The target was a Cyanovirin-N domain-containing protein from Colletotrichum.

Target sequence: MQFSTTILAAAAASLTSPLTPPSPSPVPSSTVLTNAAVEAVESFNVSANGTFSINNAHDNRLLASYHNFSKTCTNIHGDLIDTIVWACCSNMNGGWSQNRFRLGQCLENRRGKLVARRDGRFWRTCQDCGFKDPDRVTMYSCRCWPRPTAGVEPKLVDTELDLDTFMGNERGELVCLGVKERHRYEECQP

Starting minibinder sequence: SEPYRTLVHLAFHYGVDLDGMTMTEMILAVIAAKREDKAETDDKEPIEDMIYILTYFYDKEQQ

The predicted pose of the binder on its target:
Amino acid sequence: MQFSTTILAAAAASLTSPLTPPSPSPVPSSTVLTNAAVEAVESFNVSANGTFSINNAHDNRLLASYHNFSKTCTNIHGDLIDTIVWACCSNMNGGWSQNRFRLGQCLENRRGKLVARRDGRFWRTCQDCGFKDPDRVTMYSCRCWPRPTAGVEPKLVDTELDLDTFMGNERGELVCLGVKERHRYEECQP
Amino acid sequence: SEPYRTLVHLAFHYGVDLDGMTMTEMILAVIAAKREDKAETDDKEPIEDMIYILTYFYDKEQQ
Repeated sequence: MQFSTTILAAAAASLTSPLTPPSPSPVPSSTVLTNAAVEAVESFNVSANGTFSINNAHDNRLLASYHNFSKTCTNIHGDLIDTIVWACCSNMNGGWSQNRFRLGQCLENRRGKLVARRDGRFWRTCQDCGFKDPDRVTMYSCRCWPRPTAGVEPKLVDTELDLDTFMGNERGELVCLGVKERHRYEECQP
Repeated sequence: SEPYRTLVHLAFHYGVDLDGMTMTEMILAVIAAKREDKAETDDKEPIEDMIYILTYFYDKEQQ
């Protein structure tokens, strides 16, 4: 049963004589952070593990716009199918803005592991996503497909990522790796 | 089933109507939508992986 074939070159296995060549040589070439994140890293003391001190008073305002959105946002929850995060965020002027952020703009599935990446579009290979642990309100979890291995039945794996480590609130607007949604925000009640 | 839930998830994002389709028809429709979406042409690895996975479960279902 080892036919060297290009089954999917004919689009859709309608011509299923060829064995799908499973030989993806994965070459993940993209860096997780690019423009805005590079500038933020230059102003922060970031360790190899991504750990940094939040006690730097000169950078508190910048830190609030790059991470820790849970400090100034409430009602954090997900949409079952749409891979969206909802949050009611303080605009720092006594008001609160309803946020709806498409996480595909800053999450990637890297071989079964969620990581932060601009335009990662993790929804292509992940499902059953959401906030599933009320004790860890910013922990976003999915079931994601790792890279398939020939001769091994594909299986979804559980993966999670703490959005607080890279999502912030800039004056009532969620920011993720420098990305903000472009719409007028309705008022919400915290 | 996981293959069906995967197809429903992908169909939602690509705007594919699965109503009345067999599993085979769903797989082929989702693959066609992925190949026609210009946003997918910049990163082919997830497309290739997902096609492999869907084909695996299609073949398994034929047994």

All structures here were computed, and every effect on binding is a prediction rather than a measurement.

The first step was L28R/Y56F, which was predicted to bind about as well as the starting design. Binder position 28, in helix 2, made no lasting contact as either leucine or arginine. In helix 3, Y56 had rested against target E153 and P154 and hydrogen-bonded to E153. Phenylalanine kept the packing but lost the bond, suggesting that the hydroxyl contributed little. The starting design remained the current lead.

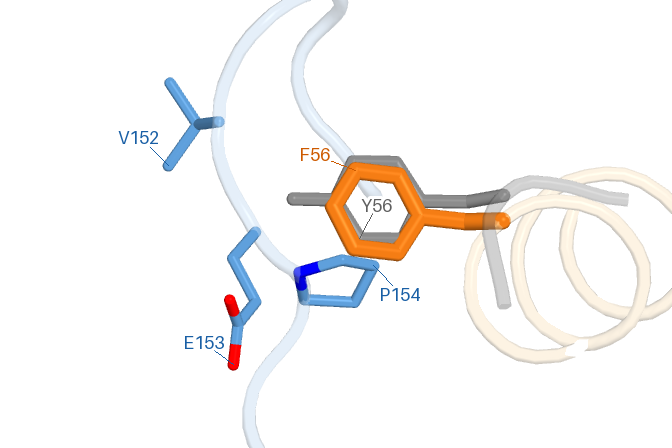
Y56F is shown near target V152, E153 and P154, with the old side chain gray, the new one orange and the target's residues blue. These views use one predicted model apiece and draw its polar contacts as dashes; some don't hold up in repeat predictions, and the text doesn't count them.

With T24A, the models indicated that the binder might well hold the target more avidly. Neither threonine nor alanine at this helix 2 position engaged the target steadily, so the contacts did not explain the gain. Alanine generally suits a helix better than the β-branched threonine, and it may have steadied the binder's own fold. This variant became the current lead.

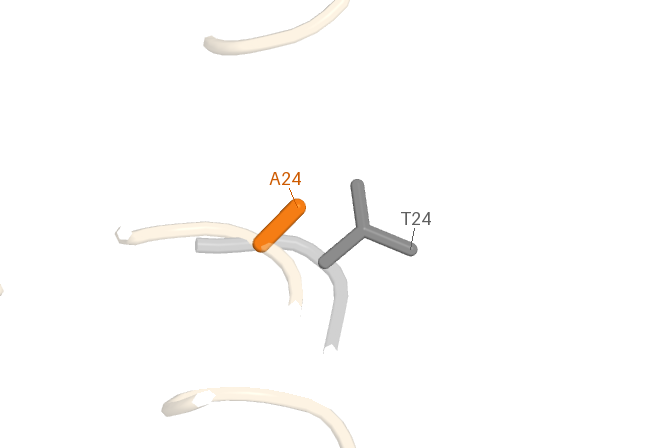
T24A is shown with no target residue near enough to draw.

The binder with I53M was expected to bind less avidly than the current lead. From helix 3, I53 had nestled against target W145, P148 and P154, a nonpolar patch built of rings. The methionine variant could not be placed reliably on the target and was dropped. Since methionine is also nonpolar, but longer and more flexible, the patch seemed to select for shape as well as hydrophobicity.

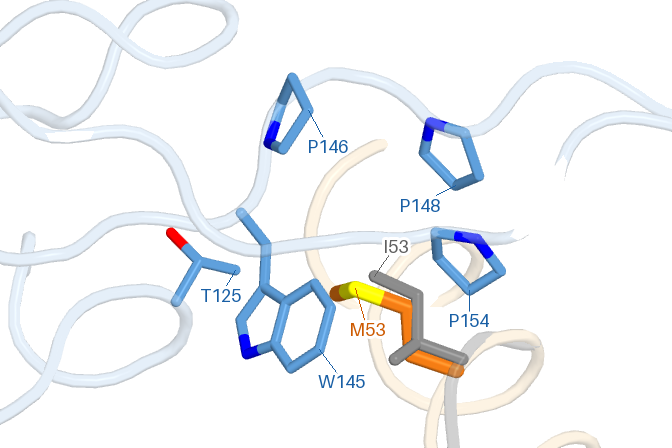
I53M is shown with target T125, W145, P146, P148 and P154.

Predicted affinity went down for I53V/F57M. In the current lead, binder F57 lay one helical turn from I53 and shared its target partners W145 and P154. The variant had no dependable binding geometry, leaving its contacts unknown. Shortening one side chain and removing the other's ring may have left the patch poorly covered, although neither swap could be blamed alone. Both were discarded.

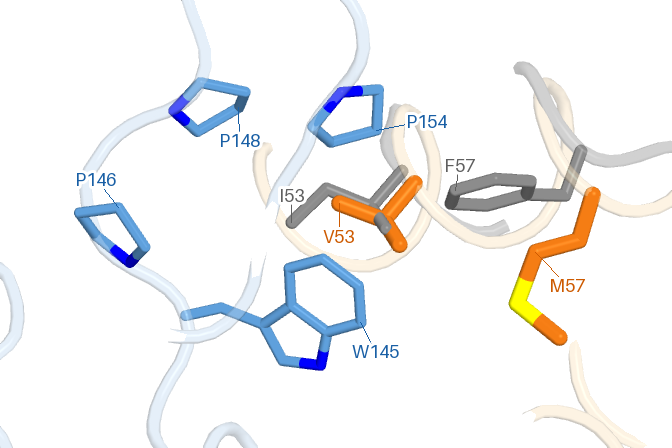
I53V/F57M is shown with target W145, P146, P148 and P154.

With I53Y/Y56H in place, the binder was modelled as binding far worse. These swaps put a large phenol ring where I53 had met target W145, P148 and P154, and a smaller, more polar ring where Y56 had met target E153 and P154. No trustworthy arrangement of the complex emerged. Crowding at position 53 was a plausible cause, but the histidine may have contributed, and the current lead stood.

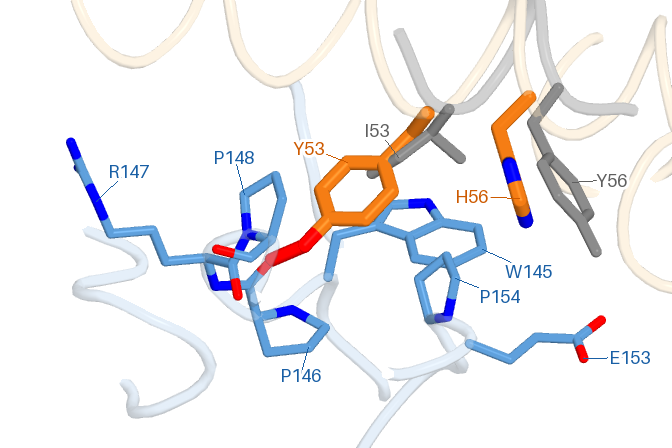
I53Y/Y56H is shown with target W145, P146, R147, P148, E153 and P154.

The Y14Q/D59N variant was predicted to bind much more strongly. In helix 1, Y14 had leaned on target W123, whereas glutamine found no regular partner. Position 59, in helix 3, had none before or after. The binder also shifted, and its L10 lost contact with target R124. These losses did not account for the gain, which might have come from the new placement or the removal of a negative charge. Both swaps entered the current lead, with their separate effects unresolved.

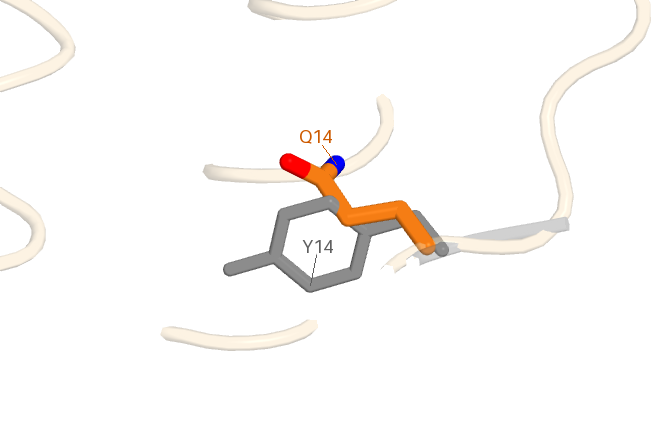
Y14Q is shown with the old binder superimposed on the new pose and no target residue close enough to draw.

Against the current lead, E45K/D49N was computed to be by far the weaker binder. E45 and D49, a turn apart in binder helix 3, had both formed salt bridges with target R147. Lysine made no stable contact, asparagine kept only the packing against target P148, and the binder moved. Its F57 gained contact with target P154, but this apparently could not repay the loss of acidic partners for the arginine. Neither swap was kept.

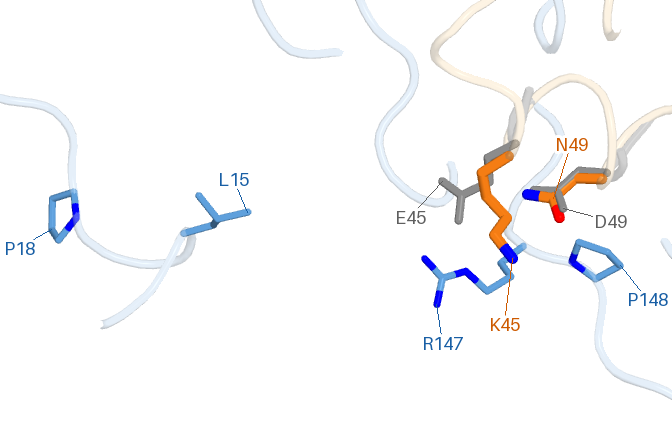
E45K/D49N is shown with target L15, P18, R147 and P148.

With T6V/Q14Y, the prediction was for much less avid binding. T6, in binder helix 1, had hydrogen-bonded to target Q127; valine, similar in size but lacking the hydroxyl, only grazed Q127 and W145. The restored Y14 met target W123 again. As the binder shifted, its L10 reached target W123 and R124 and its E40 paired with target R121, while its H9 lost packing against target C126 and its H13 lost a hydrogen bond to the backbone of target I81. The lost hydrogen bonds may have outweighed the new contacts, but this step did not separate the swaps, and both were set aside.

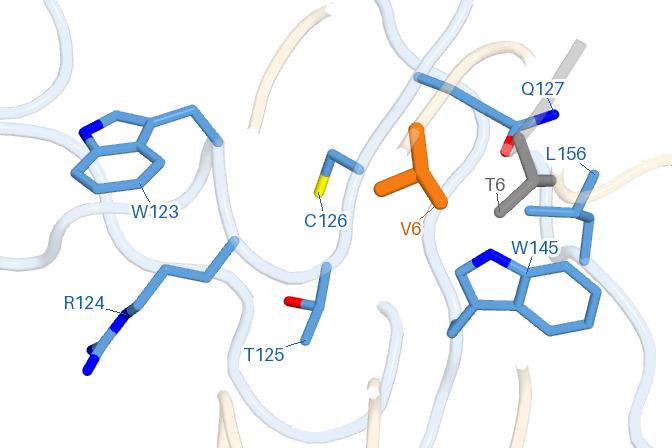
T6V is shown with target W123 through Q127, W145 and L156.

The binder with M50Q was expected to hold the target far less avidly than the current lead. M50, in helix 3, had lain against target T125 and W145. Glutamine retained only T125, and the binder changed position. The two side chains have similar reach, so the likely difficulty was a polar amide replacing a thioether well suited to the tryptophan ring. Methionine stayed.

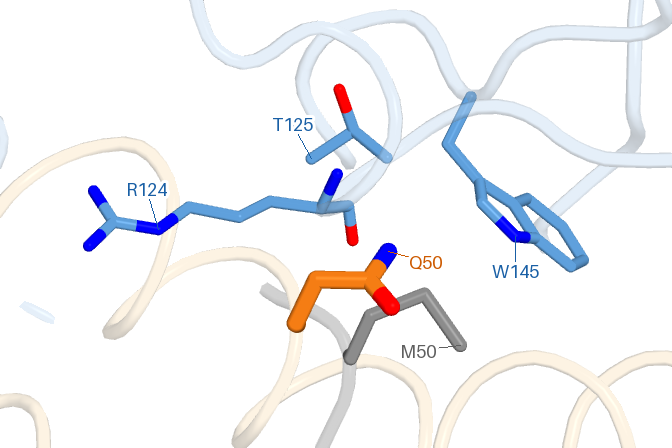
M50Q is shown with target R124, T125 and W145.

Predicted affinity fell sharply for I53W. Where the binder's isoleucine had fitted against target W145, P148 and P154, tryptophan gave no credible model of the complex, and it was rejected. Variants with smaller, more flexible and bulkier residues here had now all fared worse, though valine and tyrosine came with other swaps. The simplest inference was that this patch favored the particular size and branching of isoleucine.

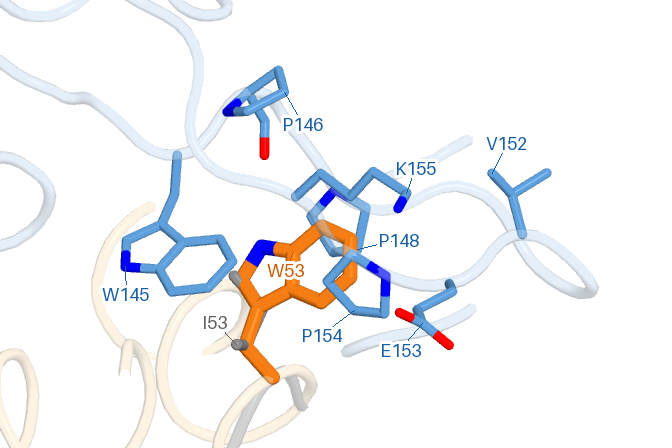
I53W is shown with the variant superimposed on the earlier design's pose, near target residues including W145, P148 and P154.

With K34L/P46D in place, the binder was modelled as binding better. In helix 2, K34 had only brushed target R124, and leucine made no persistent contact. In helix 3, aspartate preserved the packing of P46 against R124 and added a salt bridge. Binder D37 also paired with that arginine, while binder H9 and L10 gained packing against target W123 and R124, respectively. Removing a nearby positive charge and adding a negative one plausibly suited R124, and the swaps joined the current lead together.

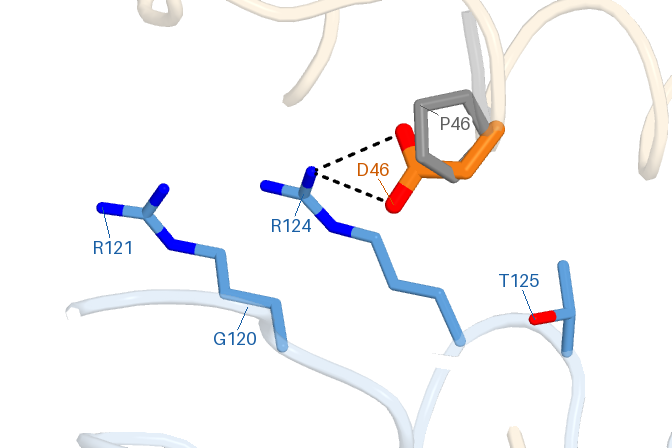
P46D is shown with target G120, R121, R124 and T125, with the old binder superimposed on the new pose.

The D37L variant was predicted to bind about as strongly as the current lead. This helix 2 swap exchanged the salt bridge to target R124 for glancing contact with W123 and R124. The binder shifted, bringing its F57 against target P154 and ending a close approach of like charges between its R5 and target R143. Those changes may have offset the loss, or binder D46 may have been partner enough for R124. D37 was retained.

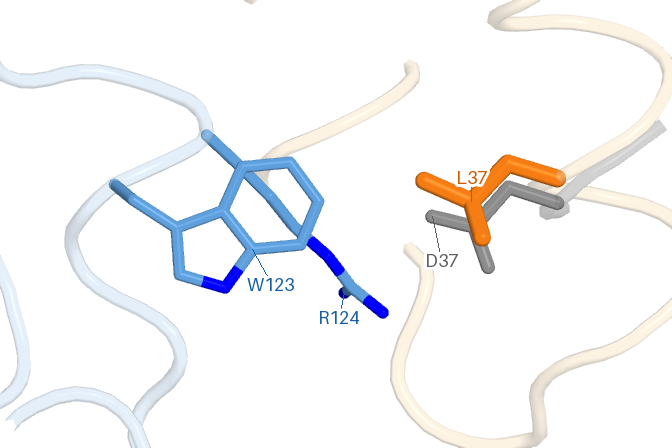
D37L is shown with target W123 and R124.

Compared with the current lead, N59R was computed to be about an equally good binder. Neither side chain, near the end of helix 3, held on to the target. The binder moved, losing the packing of its H9 against target W123 and the salt bridge from its D37 to target R124, which again suggested that this bridge was dispensable. Asparagine stayed at position 59.

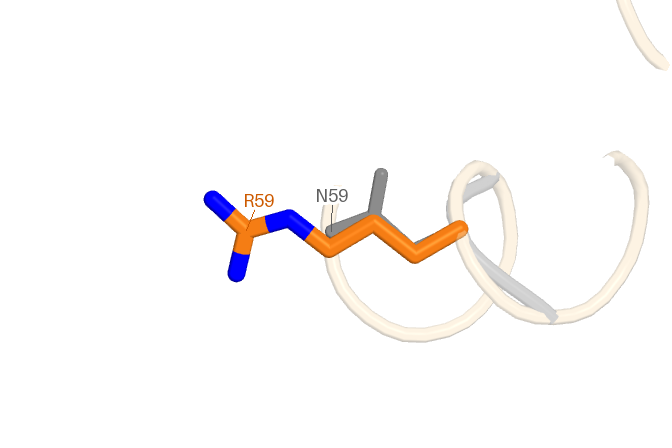
N59R is shown with the old binder superimposed on the new pose and no target residue within drawing range.

With F12Y, the models suggested that the binder might well bind just as before. Either ring at this helix 1 position rested against target I81 and D82, so the added hydroxyl seemed tolerated without being useful. Elsewhere, binder T6 and F57 gained packing against target W145 and P154, respectively, while binder H9 lost its packing against target W123. The swap was not adopted.

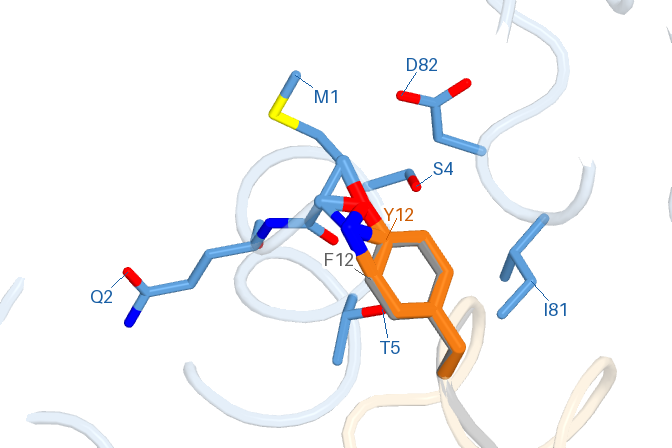
F12Y is shown near target I81, D82 and several N-terminal residues, with the old binder superimposed on the new pose.

The binder with T55V was expected to bind about as avidly as the current lead. Threonine at this helix 3 position had no consistent partner, whereas the nonpolar valine touched L19 and P21 in the target's N-terminal stretch. Meanwhile, binder Y56 lost its hydrogen bond to target E153. The changes may have cancelled, or each may have mattered little, and T55 was kept.

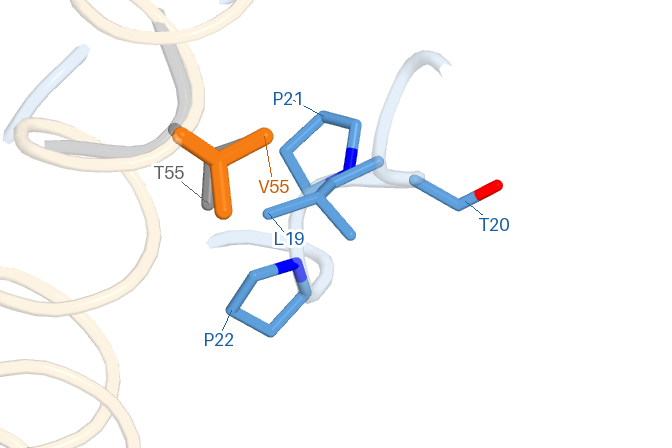
T55V is shown with target L19, T20, P21 and P22.

Predicted affinity went up for Q14Y on its own. Tyrosine restored the helix 1 contact with target W123 that glutamine lacked, although binder H9 lost packing against target W123 and C126. Contact between the aromatic rings plausibly helped, and the variant became the current lead. This result hinted that D59N had driven the gain from Y14Q/D59N, and T6V the loss from T6V/Q14Y. However, K34L/P46D had arrived in the meantime, so the value of tyrosine may also have depended on its surroundings.

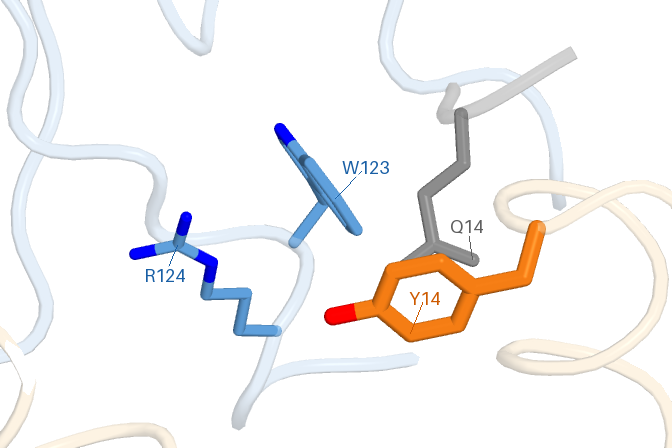
Q14Y is shown with target W123 and R124.

That variant was the best design overall and was predicted to bind far better than the start. It carried T24A/K34L/P46D/D59N, with position 14 back at its original tyrosine, and its interface was modelled with confidence.

Final sequence: SEPYRTLVHLAFHYGVDLDGMTMAEMILAVIAALREDKAETDDKEDIEDMIYILTYFYNKEQQ

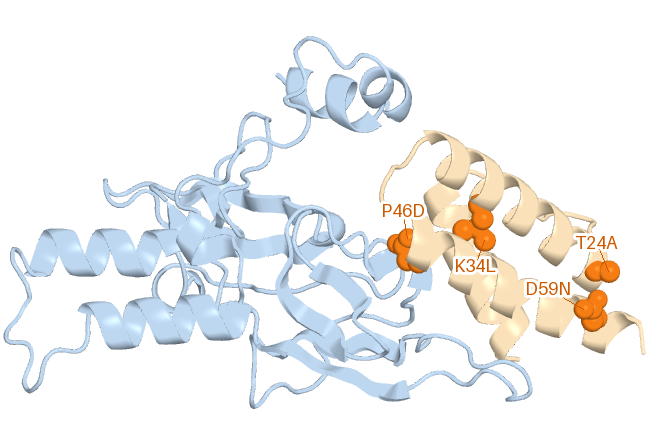
The whole final complex is shown with the target pale blue, the binder pale orange and the side chains that differ from the start as orange spheres.

Taken together, the predictions favored a binder whose helix 3 fitted closely around target W145, P148 and P154. Methionine at 50 and isoleucine at 53 had the clearest support, with the rings of Y52, Y56 and F57 alongside. They also favored acidic side chains facing the target's arginines, chiefly binder E45 and D49 at R147 and binder D46 at R124, where D37 seemed optional. Binder E2, R5 and K60 paired with target R143, D128 and E153, respectively, but were never varied.

On helix 1, the favored design kept the hydrogen bond from T6 to target Q127, bonds from H9 and H13 to the target backbone, and aromatic rings at 12 and 14 against target I81 and W123. Away from direct contact, the predictions favored alanine at 24 and possibly a non-acidic residue at 59. They argued against reshaping position 53, making position 50 polar, stripping the acidic pair from target R147 and, less certainly, removing the hydroxyl at position 6.